# Substitutions in an antibody Fv directed at yeast BEM2

The target was the GTPase-activating protein BEM2/IPL2 of Saccharomyces cerevisiae.

Target sequence (residues cited without a prefix): VPLEDVCERENTLIPTIVVKLLEEIELRGLDEVGLYRIPGSIGSINALKNAFDEEGATDNSFTLEDDRWFEVNAIAGCFKMYLRELPDSLFSHAMVNDFTDLAIKYKAHAMVNEEYKRMMNELLQKLPTCYYQTLKRIVFHLNKVHQHVVNNKMDASNLAIVFSMSFINQEDLANSMGSRLGAVQTILQDFIKNPNDYF

Starting Fv (heavy chain H: and light chain L:, each numbered sequentially): VH: EVQLVQSGAEVKKPGATVKISCKVSGYTFTDYYIHWVQQAPGKGLEWMGWINPDSGDTYYNQKFKDKATITADKSTDTAYMELSSLRSEDTAVYFCARGYYEDWFDPWGQGTLVTVSS VL: DIQMTQSPSSVSASVGDRVTITCKASQDISSWVAWYQQKPGKAPKLLIYAASSLQSGVPSRFSGSGSGTDFTLTISSLQPEDFATYYCQQYYSYTFGGGTKVEIK

Co-folded model of the target and the binder:
């Protein structure tokens, strides 16, 4: 289901599943070694997805404080799977080349950091509201994960790699021979390290 | 053109160590993981582990965690896999492959045959 | 561990035949499946990713389908260069099917 349709249907700025998953990871997962890198049990991930489809849609008090959801890596895996299965990436199909072209120029030293940040902020303002608010929530979450790197071993570079597939479709990657993947990683790493510069 | 070029075939005695290299070109080495895959004679493919070349982080299939050590050298765009305490059942072709996290493999190196015989 | 059970283990076929290869995952893996072709003495070559997406440069006679636990690779009209071994792979945690050897009848 497209991101805009979920937010419209729920009358929210950010999908409820995203908020609940991220809140739980922030509550009990920030010090988990290899968070987002080590796979959770796929059976547990699927059970959690089904619970959101059945219980989360009909019960506002639905919570992840349940022995079924003890495995933090399954909660993290469910979040990653949700993002990767969205029909449109978080940079949107319409704008992903604009984002990545800007970062490619920056990596090639064809613009200074101040100009890069200004132009990146202009692009972010063009995103639909639910894309922008969801992206913002995720970036601040990943900044919190990054702040716990001493314990969890997940620095901004690792997080950028893990989440890059959530921001660019595979078809766009195939055409670039990997150069757009590196651009997405550069954007995400900067967002994670410096969220207040953009959001 | 993206290429992964592996070191040549090795013949070793039981108990020895071998270090296989995988040199990449045609893309930014630190943008992708390097995976390692074993193919024993007449058998299928078995994933051994990956490395993030940027951070040096690794993750191993439990079957191989005491057998293989995966490393990377960013200055030479080369990944390595060292196999220790070789036994006859370690005789196989070993492939490196470019992959992203939770992703398929494309392309693959040409493979390195390691033969362990007494 | 997610096991990939691939069948058949071998197929004897003629040029022009339709060949169907199946893979069954032990757990629901959505569409996180790739298919590879491997010729003797060569590295595997990616054919299909995301269960049904055709890799650039792969002939359109190859197609993939499936979601959840049951996946299929189809060769609509077998060509001489298609005699090889084919592997499915789930890439959530990287396990391969046992392979299917497609041989000349």
């Amino acid at each position: 289901v497209p991101l805009e349709d979920v937010c419209e249907r729920e009358n929210t700025l950010i999908p409820t599943i995203v908020v609940k998953l991220l809140e739980e990871i922030e509550l009990r997962g920030l010090d988990e070694v290899g968070l987002y890198r080590i796979p959770g049990s796929i059976g547990s991930i699927n059970a959690l997805k089904n619970a959101f489809d059945e219980e989360g849609a009909t019960d506002n008090s639905f919570t992840l404080e349940d022995d079924r959801w003890f495995e933090v890596n399954a909660i993290a895996g469910c979040f990653k799977m949700y993002l990767r299965e969205l029909p449109d990436s978080l940079f949107s199909h319409a704008m992903v080349n604009d984002f990545t072209d800007l970062a490619i120029k920056y990596k090639a030293h064809a613009m200074v950091n101040e100009e890069y940040k200004r132009m990146m902020n202009e692009l972010l303002q063009k995103l639909p509201t639910c894309y922008y608010q969801t992206l913002k929530r995720i970036v601040f979450h990943l900044n919190k994960v990054h702040q716990h790197v001493v314990n969890n071993k997940m620095d901004a570079s690792n997080l950028a790699i893990v989440f890059s597939m959530s921001f660019i479709n595979q078809e766009d990657l195939a055409n670039s021979m990997g150069s757009r993947l590196g651009a997405v990683q550069t954007i995400l790493q900067d967002f994670i390290k410096n969220p207040n510069d953009y959001f | 053109e993206v290429q992964l070029v592996q070191s040549g075939a090795e013949v070793k005695k039981p108990g020895a160590t071998v270090k296989i290299s995988c040199k990449v070109s045609g893309y930014t080495f630190t943008d992708y993981y390097i995976h390692w895959v074993q193919q024993a004679p007449g058998k299928g493919l078995e994933w051994m582990g990956w490395i993030n070349p940027d951070s040096g982080d690794t993750y191993y299939n439990q079957k191989f965690k005491d057998k293989a050590t995966i490393t990377a050298d960013k200055s030479t765009d080369t990944a390595y896999m060292e196999l220790s305490s070789l036994r006859s059942e370690d005789t196989a072709v070993y492939f490196c492959a470019r992959g992203y996290y939770e992703d398929w493999f494309d392309p693959w190196g040409q493979g390195t045959l390691v033969t362990v015989s007494s | 561990d997610i096991q990939m059970t691939q069948s058949p283990s071998s197929v004897s076929a003629s040029v022009g035949d339709r060949v169907t290869i199946t893979c069954k995952a032990s757990q629901d893996i959505s569409s996180w499946v790739a298919w590879y072709q491997q010729k003797p003495g060569k590295a595997p070559k990616l054919l299909i990713y995301a269960a049904s997406s055709l890799q650039s440069g792969v002939p359109s006679r190859f197609s993939g389908s499936g979601s959840g636990t049951d996946f299929t690779l189809t060769i609509s009209s077998l060509q001489p260069e298609d005699f090889a071994t084919y592997y499915c792979q789930q890439y959530y945690s990287y396990t391969f099917g046992g392979g299917t050897k497609v041989e000349i009848k």

All structures and binding effects described here were inferred by computation, not observed in experiments.

## 1. L:p.Ser30Arg/L:p.Trp32Tyr

Against BEM2, the L:p.Ser30Arg/L:p.Trp32Tyr mutant was predicted to perform better than the starting Fv. In CDR-L1, L:Ser30 had hydrogen-bonded to Glu85. The longer, positively charged arginine formed a salt bridge there, hydrogen-bonded to Asn46 and lay against Met81 and Lys49, despite the latter's like charge. L:Tyr32 only grazed Arg84, on which the tryptophan had rested, and H:Asp103 gained a salt bridge to that arginine. Both substitutions entered the template, the best design so far and the parent of the next mutant.

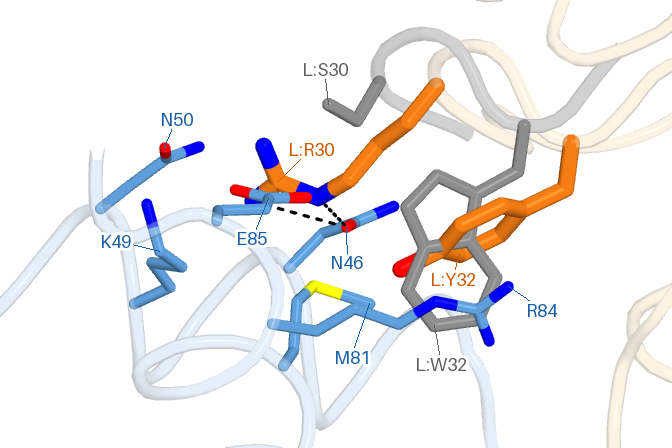
L:p.Ser30Arg/L:p.Trp32Tyr, with old side chains in gray, new ones in orange and target residues, including Asn46, Lys49, Arg84 and Glu85, in blue. Each close-up shows one of several predicted models, with close polar atoms joined by dashes; the description keeps to bonds found in a majority of the models.

## 2. H:p.Thr30Ile

Checked in silico, H:p.Thr30Ile appeared to make little difference. Threonine and isoleucine alike only brushed Gln185 from this CDR-H1 position, so the added hydrophobic surface probably had little to cover. H:Ser55 regained a hydrogen bond to Asn158 that mutant 1 had lost, without evident benefit. The template was unchanged.

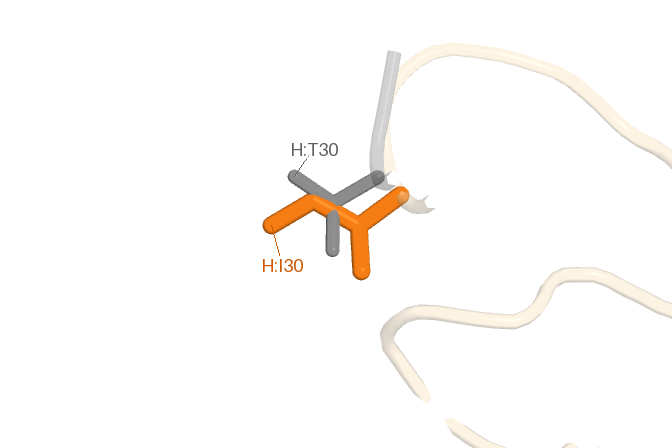
H:p.Thr30Ile, with no target residue near enough to be drawn.

## 3. H:p.Asp31Glu

The H:p.Asp31Glu mutant roughly kept the template's predicted affinity. Either acid in CDR-H1 paired with Lys107, touched Gly182 and hydrogen-bonded through its backbone to Gln185. Glutamate added packing against Gln185, but H:Glu102 and H:Asp103 lost polar contacts with Arg84, so gains and losses may have cancelled. The substitution was not retained.

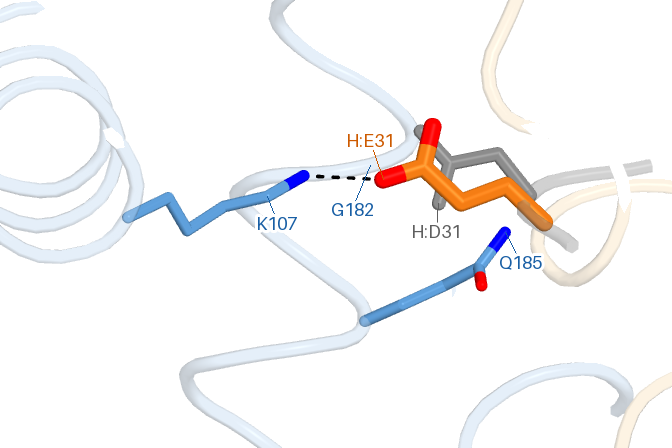
H:p.Asp31Glu beside target residues Lys107, Gly182 and Gln185.

## 4. L:p.Arg30Tyr

With L:p.Arg30Tyr, the modelled interaction lost a great deal of strength relative to the template. The mutant could not be placed reliably on the target, leaving its contacts unknown. A rigid, neutral ring cannot reproduce arginine's salt bridge to Glu85, which offered a plausible explanation. L:Arg30 stayed.

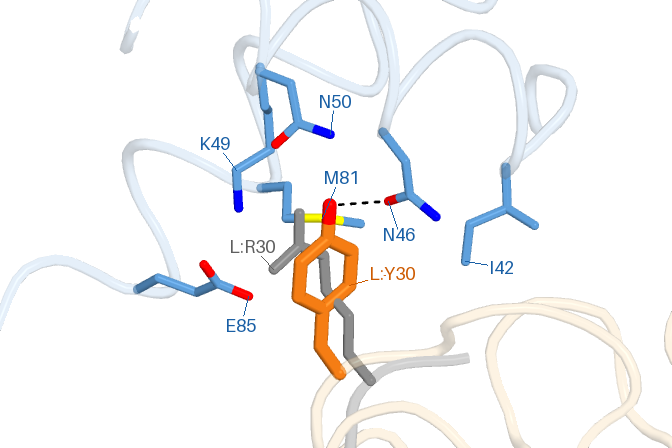
L:p.Arg30Tyr with target residues including Ile42, Asn46, Lys49, Met81 and Glu85.

## 5. L:p.Arg30Ser

The reversion L:p.Arg30Ser was predicted to perform worse than the template. No dependable binding geometry emerged, but serine lacks both the charge and the reach that arginine had used around Glu85. Because L:Tyr32 was still present, the comparison showed that the arginine mattered in mutant 1, and the template kept it.

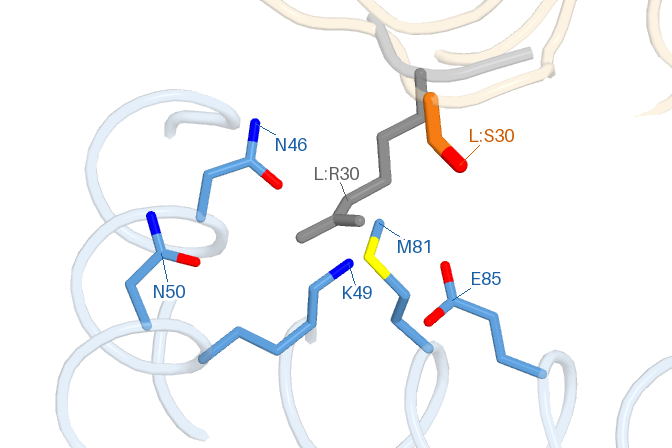
L:p.Arg30Ser with target residues Asn46, Lys49, Asn50, Met81 and Glu85.

## 6. H:p.Tyr33Trp

In silico, H:p.Tyr33Trp looked like a slight improvement. Both aromatic side chains lay against Ile161 from CDR-H1, and the broader indole may have covered this hydrophobic helix residue more fully. The contacts gave no clear reason, however, since H:Tyr100 lost its packing with Ser164 and H:Asp103 its salt bridge to Arg84. H:Trp33 entered the template.

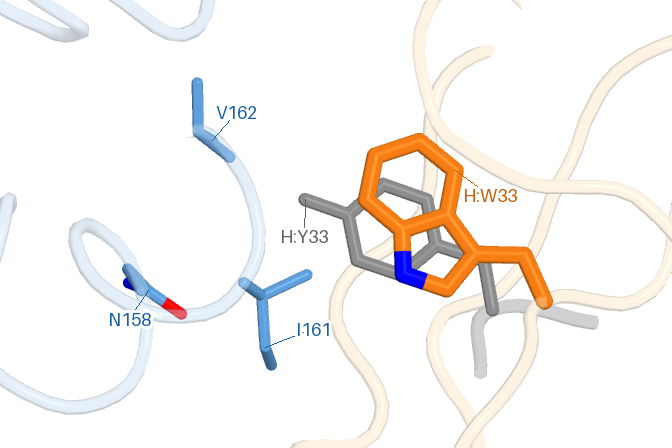
H:p.Tyr33Trp beside target residues Asn158, Ile161 and Val162.

## 7. H:p.Trp33Tyr/H:p.Ser55Tyr

The H:p.Trp33Tyr/H:p.Ser55Tyr mutant lost predicted affinity. The restored H:Tyr33 still met Ile161. In CDR-H2, H:Ser55 had lightly touched Asn158, whereas the bulkier tyrosine leaned on Asp155. Elsewhere, H:Asp31 gained a salt bridge to Lys107 and H:Glu102 lost one to Arg84. Since the exchange at H:33 had mattered only slightly on its own, H:Tyr55 probably contributed to the decline. The template stood.

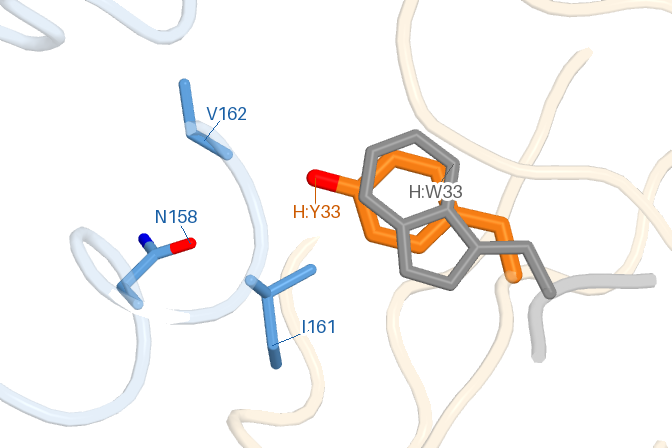
H:p.Trp33Tyr beside target residues Asn158, Ile161 and Val162.

## 8. H:p.Trp33Tyr/H:p.Tyr100Leu

With H:p.Trp33Tyr/H:p.Tyr100Leu, the computed interaction gained strength over the template. In CDR-H3, leucine gave up tyrosine's hydrogen bonds to Gln185 and the Ile161 backbone but preserved the packing against Ile161, Met165 and Leu181. H:Tyr33 stayed on Ile161, while H:Asn52 and H:Ser55 gained hydrogen bonds to Asn158.

This mutant differed from mutant 1 only by H:Leu100, which suggested that an aliphatic side chain suited the hydrophobic patch even without polar bonds. It became the template.

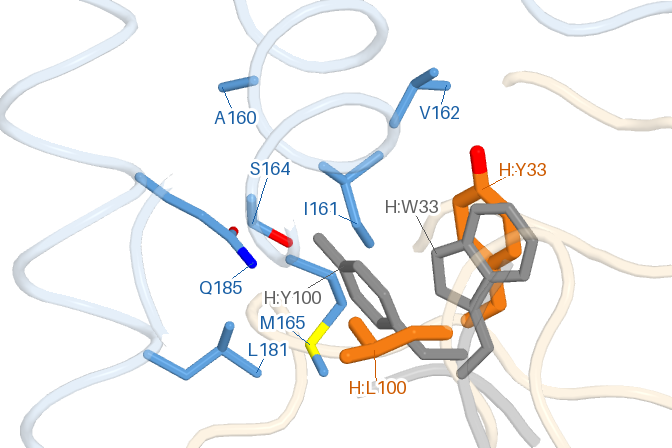
H:p.Trp33Tyr/H:p.Tyr100Leu with target residues including Ile161, Met165, Leu181 and Gln185.

## 9. H:p.Asp54Glu/H:p.Leu100Trp/L:p.Ser93Glu

Against the target, H:p.Asp54Glu/H:p.Leu100Trp/L:p.Ser93Glu was predicted to perform worse than the template. Lengthening H:Asp54 removed its hydrogen bond to Ser157, and nearby H:Asp57 lost its hold on Asn158. H:Trp100 covered the hydrophobic patch and added hydrogen bonds to Ser164 and the Ile161 backbone. Position L:93 in CDR-L3 made no lasting contact with either side chain. The CDR-H2 losses may have outweighed the new bonds, although no substitution was isolated. None was kept.

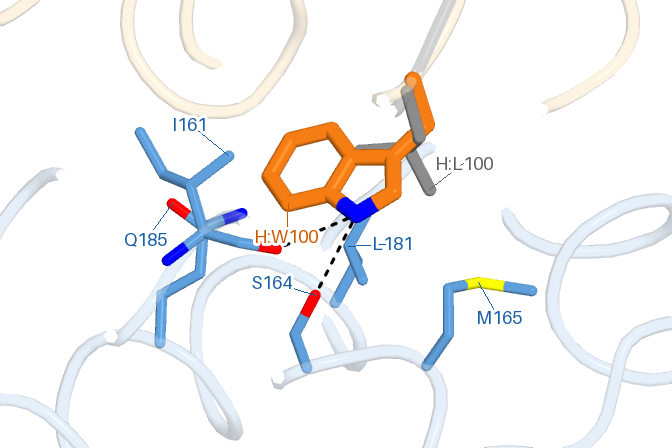
H:p.Leu100Trp among target residues Ile161, Ser164, Met165, Leu181 and Gln185.

## 10. H:p.Asn52Asp/H:p.Leu100Tyr

Evaluated in silico, H:p.Asn52Asp/H:p.Leu100Tyr appeared to be a poorer binder. H:Asn52 had hydrogen-bonded to Asn158, but aspartate, whose charged side chain cannot donate such a bond, only skirted Asn158 and Ile161. H:Ser55 and H:Asp57 also lost their bonds to Asn158, while H:Tyr100 bonded to Ser164, Gln185 and the Ile161 backbone. Both the disturbed CDR-H2 network and the removal of leucine could have contributed. The template was retained.

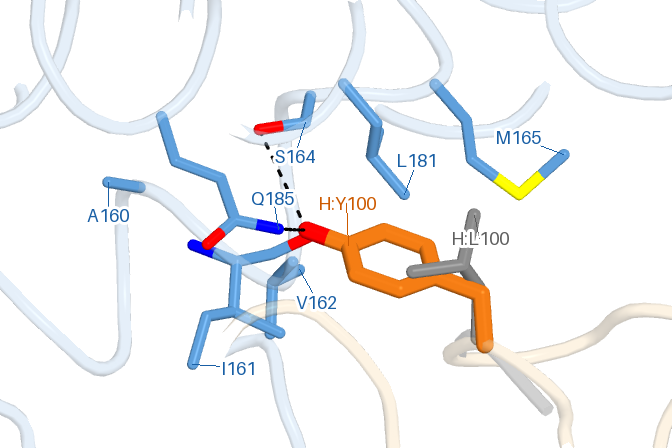
H:p.Leu100Tyr with target residues including Ile161, Ser164, Met165 and Gln185.

## 11. H:p.Leu100Tyr/L:p.Ser93Thr

The H:p.Leu100Tyr/L:p.Ser93Thr mutant lost computed affinity. L:Thr93, like serine, had no persistent partner on the target. H:Tyr100 again added hydrogen bonds, but H:Asp31 lost its own to Gly182 and Gln185, and H:Trp50 no longer lay against Arg37. The result agreed with a preference for leucine at H:100 in this background, although an indirect effect of threonine remained possible. Neither substitution was adopted.

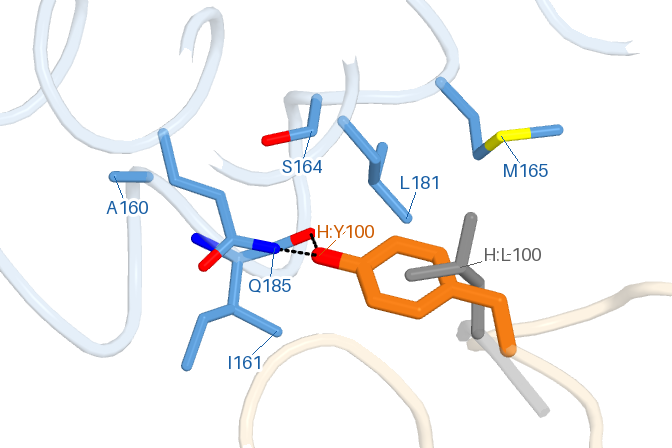
H:p.Leu100Tyr with target residues including Ala160, Ile161, Met165 and Leu181.

## 12. H:p.Asp57Glu/H:p.Leu100Tyr

With H:p.Asp57Glu/H:p.Leu100Tyr, the modelled interaction became far weaker than the template's. H:Glu57 preserved the salt bridge to Arg37 but lost aspartate's packing and hydrogen bond with Asn158. Its neighbours lost contacts too: H:Ser55 with Asn158, the H:Thr58 backbone with Arg37, and H:Tyr59 with Pro39. H:Tyr100 sat as it had in mutant 11, so the larger decline suggested that the extra methylene at H:57 unsettled CDR-H2. The template did not change.

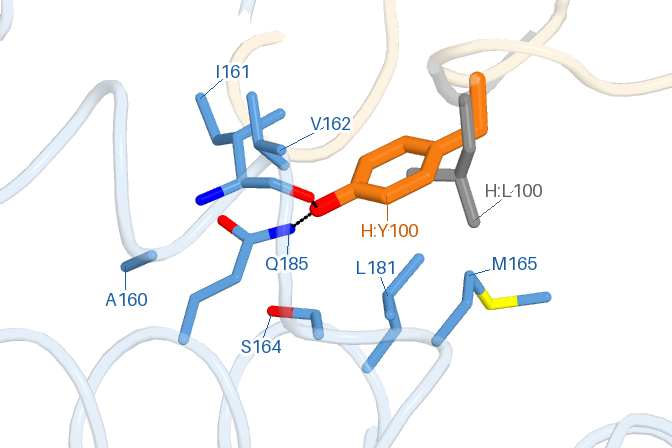
H:p.Leu100Tyr with target residues including Ile161, Val162, Met165 and Leu181.

## 13. H:p.Leu100Tyr/H:p.Asp103Asn

The H:p.Leu100Tyr/H:p.Asp103Asn mutant was predicted to outperform the template. In CDR-H3, H:Asp103 had formed a salt bridge with Arg84, whereas the neutral asparagine rested against Met165. H:Glu102 took over the pairing with Arg84, and H:Trp104 gained contact with Leu173. H:Tyr100 held the hydrophobic patch and hydrogen-bonded to Ser164, Gln185 and the Ile161 backbone.

Only H:Asn103 distinguished this sequence from the already surpassed mutant 1, so the gain could be traced to it. Removing one of two adjacent negative charges may have eased burial near Met165 and left Arg84 to the glutamate. Both substitutions passed into the template.

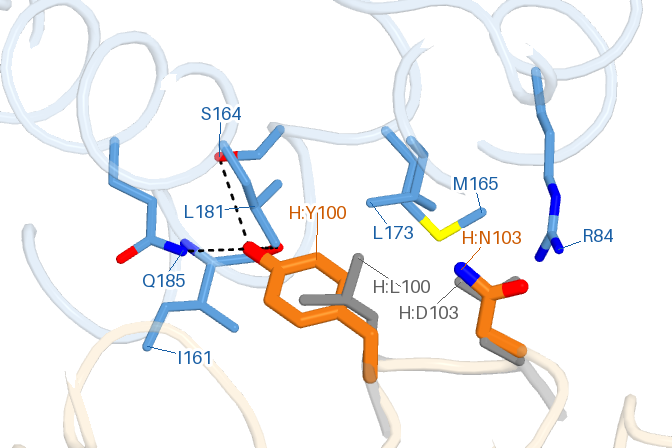
H:p.Leu100Tyr/H:p.Asp103Asn with target residues including Arg84, Ile161, Met165 and Leu173.

## 14. H:p.Asn103Asp/L:p.Asp28Glu

In silico, H:p.Asn103Asp/L:p.Asp28Glu looked like a large step down. H:Asp103 left Met165 for Arg84, and H:Glu102 lost its salt bridge there, reversing the exchange seen in mutant 13. In CDR-L1, L:Glu28 kept aspartate's packing and backbone hydrogen bond with Asn46. The restored charge at H:103 was therefore the likelier cause, and the template stayed as it was.

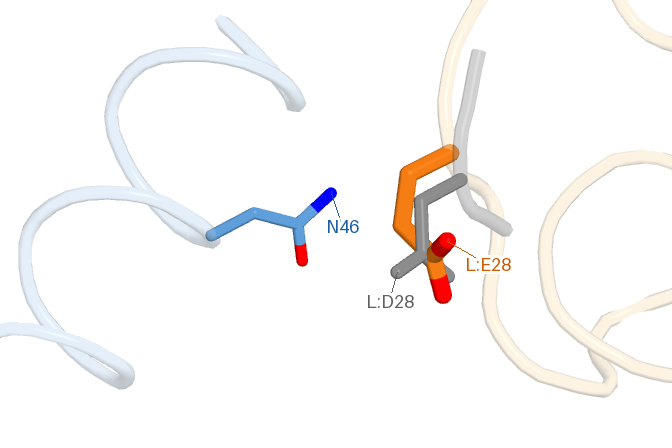
L:p.Asp28Glu beside target residue Asn46.

## 15. H:p.Asn103Asp/L:p.Ser53Thr

The H:p.Asn103Asp/L:p.Ser53Thr mutant showed a large loss of predicted affinity. In CDR-L2, L:Thr53 hydrogen-bonded to Gln170, where serine had made no stable contact. H:Asp103 remained against Met165 this time, while H:Tyr101 lost packing with Lys80 and L:Tyr49 with Ala174. These modest shifts did not explain so large an effect, though holding a carboxylate against a nonpolar side chain may have been costly. Both substitutions were discarded.

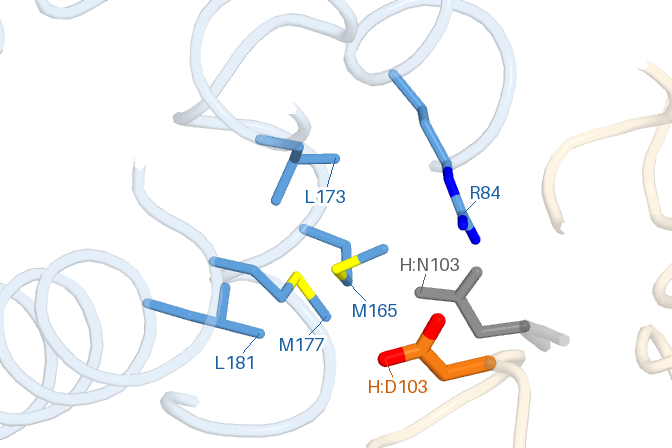
H:p.Asn103Asp among target residues Arg84, Met165, Leu173, Met177 and Leu181.

## 16. H:p.Asn103Asp/L:p.Arg30Lys

With H:p.Asn103Asp/L:p.Arg30Lys, the computed interaction fell far below the template's in strength. No trustworthy complex was obtained. In the template, H:Asn103 had touched Met165, and L:Arg30 had engaged Asn46, Met81 and Glu85. Lysine keeps arginine's charge but lacks its broad hydrogen-bonding group; any cost of that difference could not be separated from the effect of H:Asp103. The template was kept.

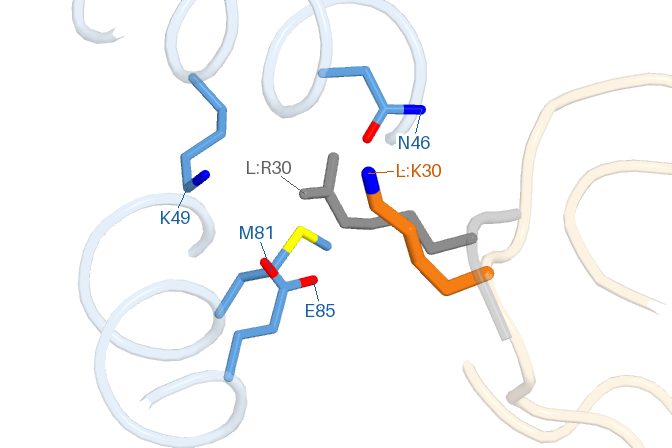
L:p.Arg30Lys with target residues Asn46, Lys49, Met81 and Glu85.

## 17. H:p.Gly99Ser/H:p.Asn103Asp

Against the target, H:p.Gly99Ser/H:p.Asn103Asp was predicted to perform far worse than the template. Its placement was too uncertain for contacts to be assigned. H:Gly99 had not consistently touched the target, but a side chain there might have restricted the shape of CDR-H3. Replacing the neutral H:Asn103 beside Met165 might equally have sufficed. Neither substitution was carried forward.

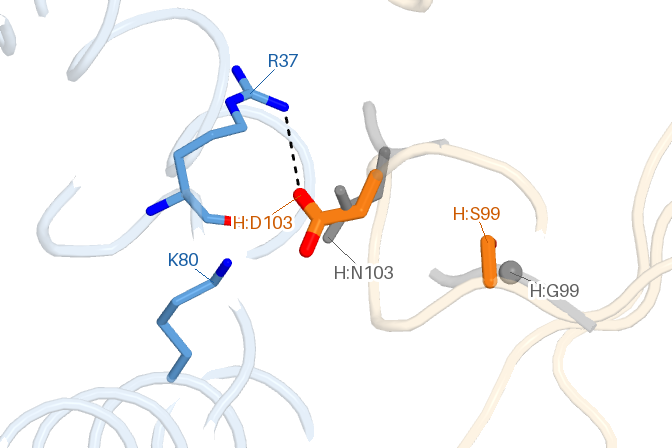
H:p.Gly99Ser/H:p.Asn103Asp, with the old binder superimposed on the new pose and target residues Arg37 and Lys80 drawn.

## The resulting design

Mutant 13 was the best design overall: VH: EVQLVQSGAEVKKPGATVKISCKVSGYTFTDYYIHWVQQAPGKGLEWMGWINPDSGDTYYNQKFKDKATITADKSTDTAYMELSSLRSEDTAVYFCARGYYENWFDPWGQGTLVTVSS VL: DIQMTQSPSSVSASVGDRVTITCKASQDIRSYVAWYQQKPGKAPKLLIYAASSLQSGVPSRFSGSGSGTDFTLTISSLQPEDFATYYCQQYYSYTFGGGTKVEIK

It differed from the starting Fv by H:p.Asp103Asn/L:p.Ser30Arg/L:p.Trp32Tyr and was predicted to bind far better, with moderate confidence in the modelled interface.

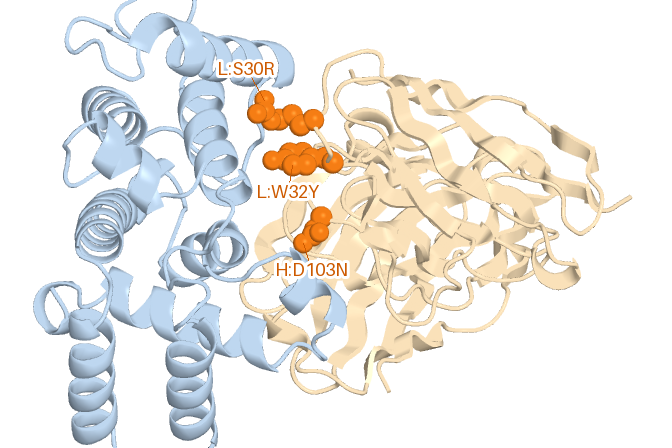
The whole final complex, with the target in pale blue, the binder in pale orange and side chains that differ from the start as orange spheres.

## What the predictions favored

CDR-H3 carried much of the modelled interface. The predictions favored a hydrophobic side chain at H:100 against Ile161, Met165 and Leu181, and neutral asparagine at H:103, with H:Glu102 serving Lys80 and Arg84. Leucine surpassed tyrosine at H:100 alongside H:Asp103 but was never tried with H:Asn103. In CDR-L1, arginine was preferred at L:30, facing Glu85 and Asn46, while the separate value of L:Tyr32 remained unresolved.

In CDR-H2, the better designs kept short polar residues at H:52, H:54 and H:55 near Ser157 and Asn158, and aspartate at H:57 against Arg37. An aromatic ring at H:33 covered Ile161, with tryptophan slightly ahead. H:Tyr101 on Arg37 and Lys80, and L:Tyr92 on Pro39, Ile42 and Ile45, also supported the interface but were never varied.

The predictions argued against a negative charge at H:103 and against serine or tyrosine at L:30. Less directly, since these changes came only in combinations, they also disfavored longer, bulkier or newly charged side chains in CDR-H2.